# Mutating a minibinder against an IrrE N-terminal-like domain

The binder covered a patch of strands and adjoining loops on a bacterial IrrE N-terminal-like domain-containing protein. The strands offered aromatic and other nonpolar side chains, with charged residues beside them and in the loops.

Target sequence: MPNREYIQNVANKLIKKFDTRDPFQLCQAIGVEVFYADLGNLKGMYKYLKKNRFAVINENLDPFTKTLVCAHELGHDILHQNLARKVCLQEFILYDMKSRPEYEANLFASEILLPDDIILNLARDGYDIEQISKELCTDINLIALKVSSMNTRGYRFDNTIDAKCNFLK

Starting binder, 82 residues: SIPARLLKIVLDSGDPASFRILISMARQYPEDEELLREMRRNASGIRRFFSAEQIERILEVLSDNPDSERIREILREILRSR

Modelled complex:
């Protein structure tokens, strides 16, 4: 099973190869088709069938959430293709951490969307996690996940929203 | 085409999202020739995955879209073949 360091490495390799963090551009570059649909309460889904790789994103989501879901589905394409050949991977809840593949896709999305150095620079300027969320106009849950990931790699951030992975439950 | 390939994925899975994806494809690509051909080719799959009631609801939802007449005709044909 991939570990947190492996997920960071594959995200960084992808970013360097295509010189972008934009998950829509990354999907286009590697052949993942992005399709928008009214999915009701479902946020998105990823399906692999006969070499067709689809990320379906709920058209009713705001632009940031669409970008997050796109990065999440890209994570499934990179990390979980074999699983996606057997079952359709669906997201009813943002930041669902109940299964290992969903946690891994969320972690991948945080690595794609949030550069380490941007988080570090704001933290060194005295910003806490809520202030970083406001400064980057980015959901505090994604910031918390990124900071938690950075802490497992030796950083010492104070994550006062320690229930970050649990308040999606 | 994108919608024709996506239709195959929709028909491989029997979950509630398939219904919504079919409606969205019909709205976004109502006159895509590959999609129309694929729907005709897979009429039995559509009949198998969607109840008559579901197909009737799709027809109702699409009735506001004048460009969707060709898709609606295919769906009516599928209903008549039940």
């Amino acid at each position: 099973m991939p570990n947190r360091e492996y997920i960071q490495n594959v995200a960084n390799k992808l970013i360097k190869k295509f010189d972008t963090r934009d998950p829509f551009q990354l999907c286009q570059a590697i052949g993942v088709e992005v399709f928008y649909a009214d999915l009701g309460n479902l946020k998105g889904m990823y399906k692999y069938l006969k070499k067709n790789r689809f990320a379906v994103i709920n058209e009713n989501l705001d632009p940031f959430t669409k970008t997050l879901v796109c990065a999440h589905e890209l994570g499934h394409d990179i990390l979980h293709q074999n699983l996606a050949r057997k079952v359709c991977l669906q997201e009813f809840i943002l930041y669902d951490m109940k299964s290992r593949p969903e946690y891994e896709a969320n972690l991948f999305a945080s690595e794609i969307l949030l550069p380490d150095d941007i988080i570090l620079n704001l933290a060194r300027d005295g910003y806490d996690i809520e202030q970083i969320s406001k400064e980057l106009c980015t959901d505090i849950n994604l910031i918390a996940l990124k900071v938690s990931s950075m802490n497992t790699r030796g950083y010492r951030f104070d994550n006062t929203i320690d229930a970050k992975c649990n308040f999606l439950k | 085409s994108i919608p024709a390939r996506l239709l195959k994925i929709v028909l491989d899975s029997g979950d509630p999202a398939s219904f919504r994806i079919l409606i969205s494809m019909a709205r976004q690509y109502p006159e895509d020739e590959e999609l129309l051909r694929e729907m005709r080719r897979n009429a039995s799959g559509i009949r198998r995955f969607f109840s008559a009631e579901q197909i009737e609801r799709i027809l109702e939802v699409l009735s506001d879209n004048p460009d969707s007449e060709r898709i609606r005709e295919i769906l009516r044909e599928i209903l008549r073949s039940r």

The binder's first helix lay against target E33, K47, L49 and F54, while its second crossed target F35 and the loop from D38 to G40. Nothing was measured in a lab: the structures were predicted, and each effect was judged by how the model rated the interface. Every step was compared with the best design so far, called the reference.

## The second helix at the target loop

Step 1 made R20D in the binder's second helix. R20 had rested against target D38, L39 and G40 and formed a salt bridge with D38. The variant ranked far worse than the start and was dropped. The model could not place it reliably, but the likely cause was charge reversal, which turned an attraction to D38 into a repulsion.

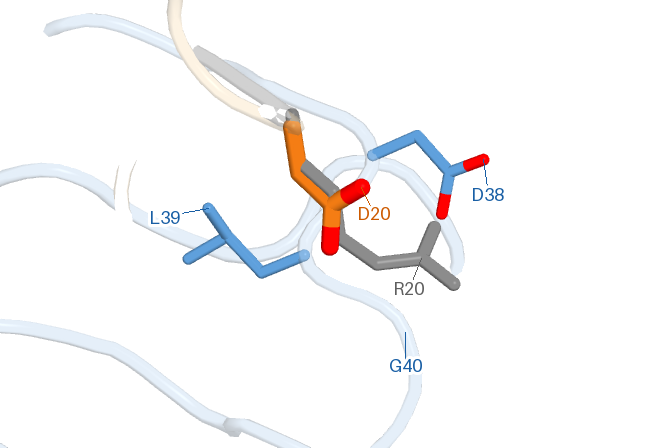
R20D overlaid on the earlier design's pose, with the old side chain in gray, the new one in orange and target D38, L39 and G40 in blue. Only one of the repeated predictions is pictured each time, with dashes for its possible hydrogen bonds; the text goes by what most predictions agree on, which may be fewer bonds.

Step 2 tried S24D, one turn along the helix. Binder S24 had sat against target F35 and A37 and hydrogen-bonded to the backbone of D38. Computed binding went down sharply, and serine stayed. No dependable complex emerged. Aspartate is larger and lacks serine's hydrogen-bond donor, so it probably fitted poorly between nonpolar groups and an acidic loop.

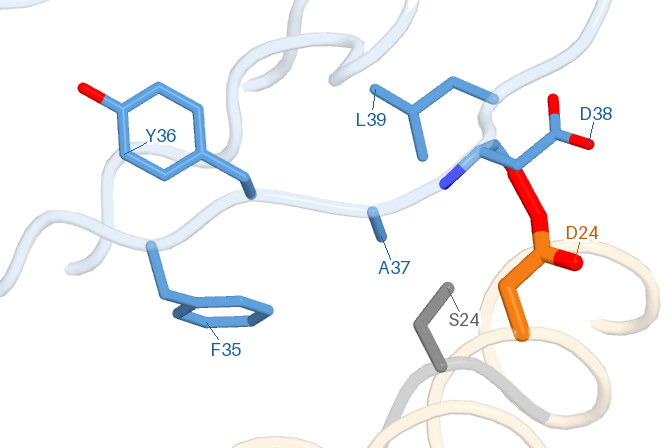
S24D beside target F35, Y36, A37, D38 and L39.

## The aromatic patch and its neighboring loop

Step 3 introduced I2M in the first helix, where isoleucine had touched target E33 and F54. This design ranked better and became the reference. M2 lay against both F35 and F54 of the target, suggesting that a longer, flexible side chain reached across the two rings more easily than branched isoleucine.

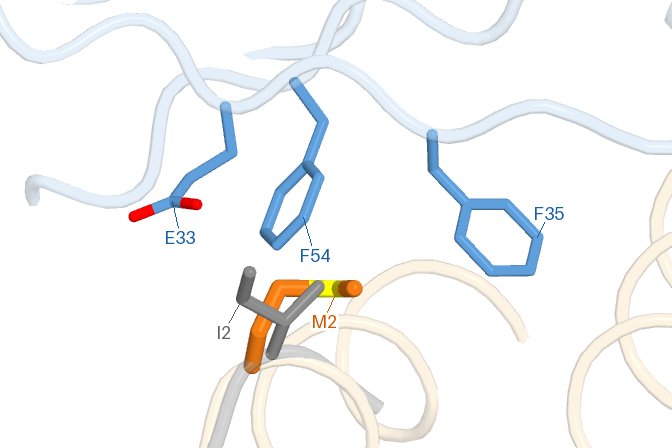
I2M with target E33, F35 and F54.

Step 4 made R20W, replacing the binder arginine that lay along target D38, L39 and G40 and paired with D38. Predicted binding was greatly reduced, so the mutation was discarded. The binder's placement became uncertain. Tryptophan's broad surface apparently could not stand in for the salt bridge, and its rigid ring may also have crowded the loop.

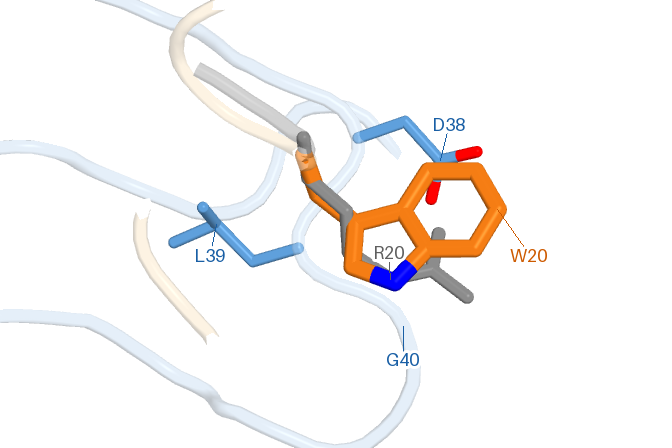
R20W superimposed on the earlier pose, near target D38, L39 and G40.

In step 5, Y29F removed the hydroxyl from a binder loop residue that leaned on target F35. Predicted binding was essentially unchanged, and the reference kept tyrosine. F29 touched the same target residue, which suggested that the ring supplied the contact and the hydroxyl added little.

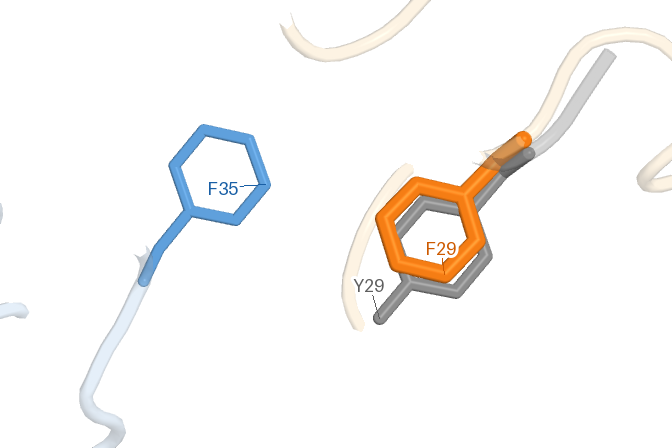
Y29F next to target F35.

Step 6 placed M25E in the second helix, where methionine had also pressed against target F35. The result ranked far worse and was set aside. There was no trustworthy pose to inspect. Covering a carboxylate with a phenyl ring would strip away its water without supplying a polar partner, a plausible reason for the loss.

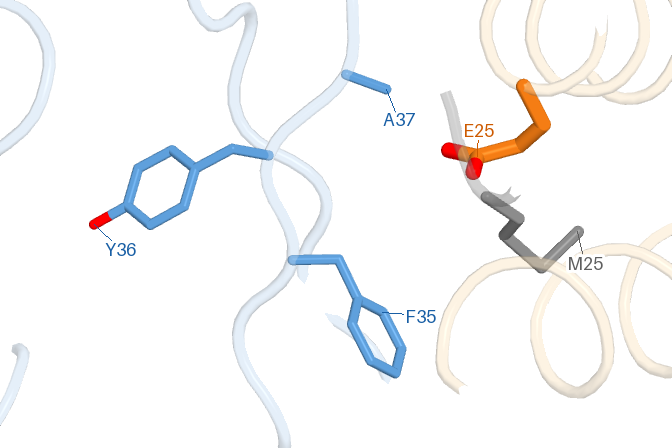
M25E alongside target F35, Y36 and A37.

Step 7 returned to the first helix with M2D, changing the methionine that spanned target F35 and F54. Computed binding fell steeply, and M2 was retained. The model found no convincing arrangement for the complex. Together with the isoleucine result, this implied that the position needed nonpolar surface and benefited from reach, neither of which aspartate offered.

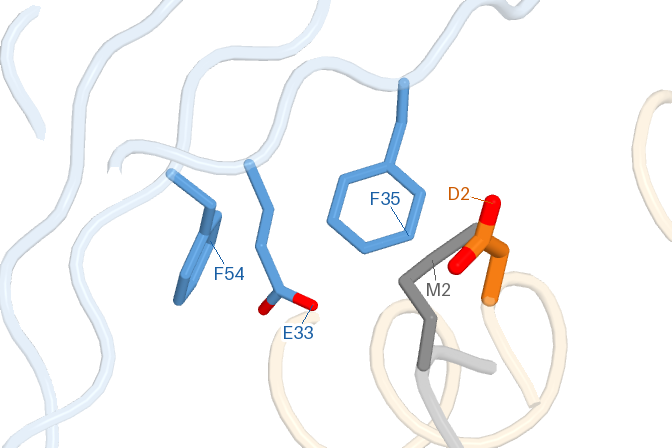
M2D with target E33, F35 and F54.

Step 8 made Q28G at the end of the second helix. The glutamine had contacted target F35 and hydrogen-bonded to the backbone of Y36. The variant ranked far worse and was not kept. Its position on the target was unresolved. Glycine removed the whole side chain and also tends to loosen helices, so either effect could have contributed.

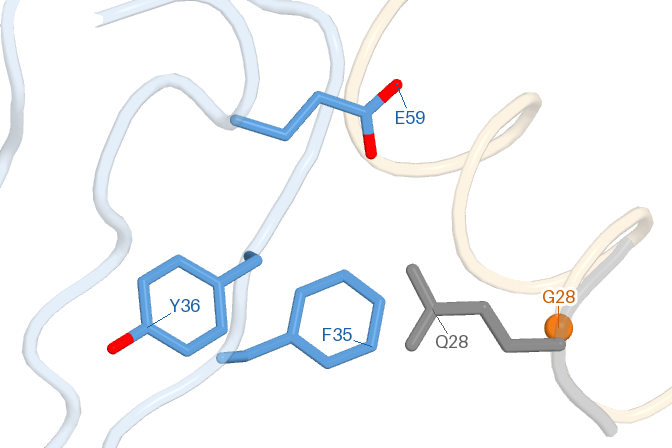
Q28G laid onto the earlier pose, with target F35, Y36 and E59.

## The charged edges

Step 9 tested R20S, shortening the binder residue that ran along target D38, L39 and G40 and formed a salt bridge with D38. Predicted binding was reduced, and arginine remained. S20 made a hydrogen bond to the D38 backbone, but the salt bridge and packing were gone. A small neutral residue probably avoided repulsion and crowding, which would explain a milder loss than with aspartate or tryptophan.

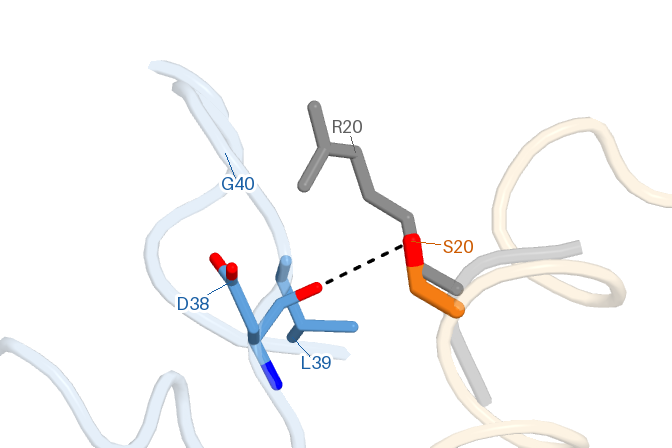
R20S beside target D38, L39 and G40.

Step 10 repeated R20D, now with M2 present and the arginine still contacting target D38, L39 and G40. Computed binding again went far down, leaving the reference as it was. Once more the binder could not be placed with confidence. The gain in the first helix evidently did not offset an acid facing target D38.

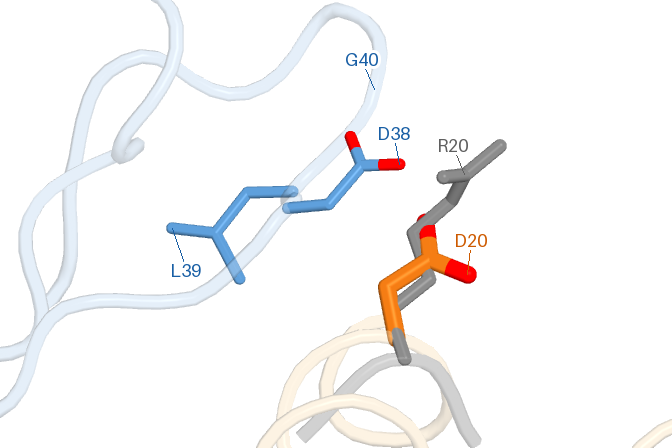
R20D overlaid on the earlier pose at target D38, L39 and G40.

Step 11 made D12N in the first helix. In this reference, binder D12 had touched target L49, without the salt bridge to K47 seen at the start. The variant ranked about the same, so D12 stayed. N12 preserved the L49 contact, suggesting that a neutral side chain of similar shape served as well here.

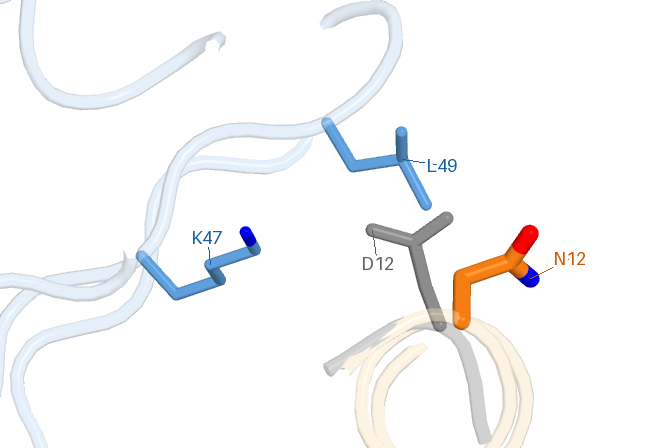
D12N near target K47 and L49.

Step 12 introduced I23R in the second helix, where isoleucine had made no consistent contact with the target. Computed binding went up, and this design, carrying M2 and R23, became the reference. R23 formed a salt bridge with target D38, while binder R20 kept its own. Arginine's length and charge probably let an unused position reach the acidic loop.

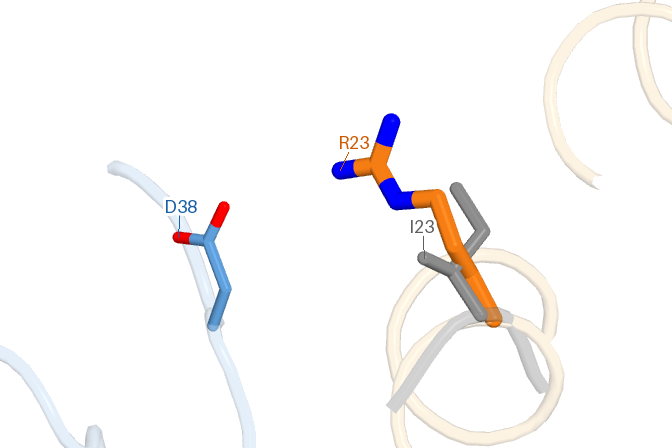
I23R with target D38.

Step 13 applied R20D to the new reference. Here R20 had hydrogen-bonded to the backbone of target D38, besides pairing with its charge and lying against D38, L39 and G40. The mutation ranked far worse and was rejected. This time a pose was obtained, in which D20 touched only L39. R23 therefore seemed to supplement R20 without being able to make up for its charge reversal.

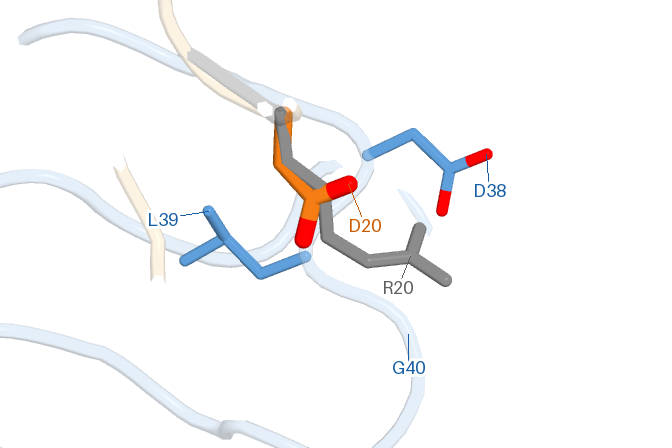
R20D facing target D38, L39 and G40.

## The strand surface around target M45 and K47

Step 14 made I21L in the second helix, where isoleucine had nestled against target M45 and V56. Predicted binding was reduced, and I21 was kept. L21 held both contacts and added target F35, while binder A17 newly touched M45. These added contacts did not explain the decline, though leucine's different branching may have fitted less well.

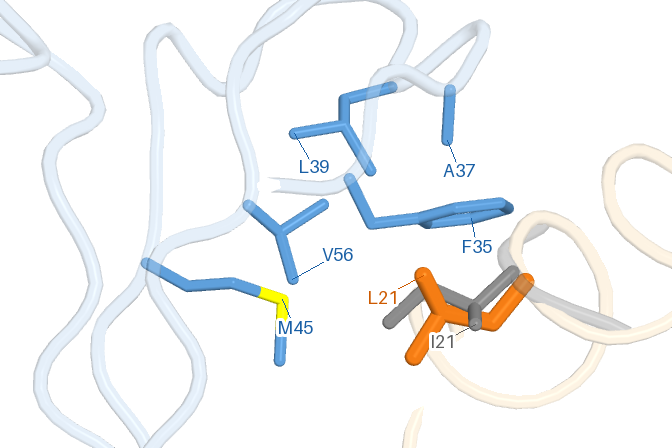
I21L among target F35, A37, L39, M45 and V56.

Step 15 tried D12K in the first helix. In this reference, the aspartate had formed a salt bridge with target K47 and touched L49. The variant ranked worse and was not carried forward. K12 still met L49 but lost the salt bridge. Since neutral asparagine had been tolerated earlier, a longer, positive side chain near K47 was a likelier cause than the missing acid alone.

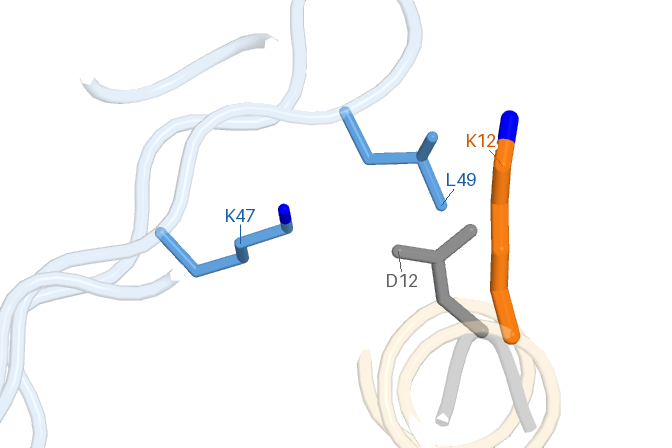
D12K beside target K47 and L49.

## What this surface wants from a binder

The best design carried I2M and I23R and ranked far better than the start, with a confidently predicted interface.

Final sequence: SMPARLLKIVLDSGDPASFRILRSMARQYPEDEELLREMRRNASGIRRFFSAEQIERILEVLSDNPDSERIREILREILRSR

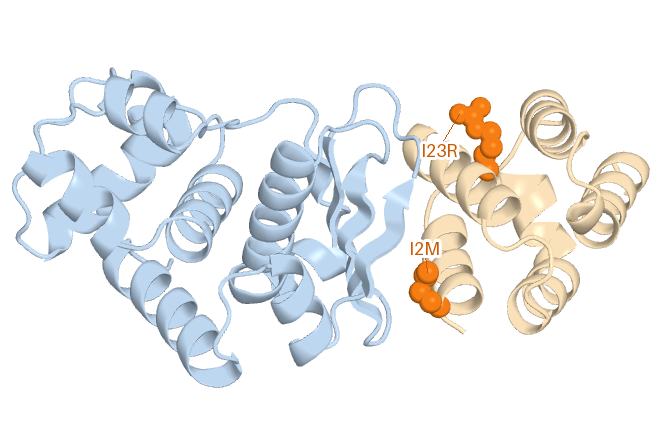
The whole final complex, with the target in pale blue, the binder in pale orange and the side chains from I2M and I23R as orange spheres.

The predictions favored nonpolar cover for target F35 and F54. Methionine was the best residue tried at binder position 2, and acids at 2 or 25 were strongly disfavored. Tyrosine and phenylalanine served alike at 29, while isoleucine was preferred to leucine at 21, against target M45 and V56. Binder S24 and Q28 combined packing on F35 with hydrogen bonds to the target backbone, and neither aspartate at 24 nor glycine at 28 was tolerated.

At target D38, the predictions favored arginine at both binder positions 20 and 23, and every replacement tried for R20 lowered computed binding. Near target K47, position 12 accepted aspartate or asparagine, with lysine best avoided. Binder L6 and I9 added nonpolar contacts, and R5 and R27 paired with target E33 and E59 respectively, but these positions were never mutated, so their importance remained untested.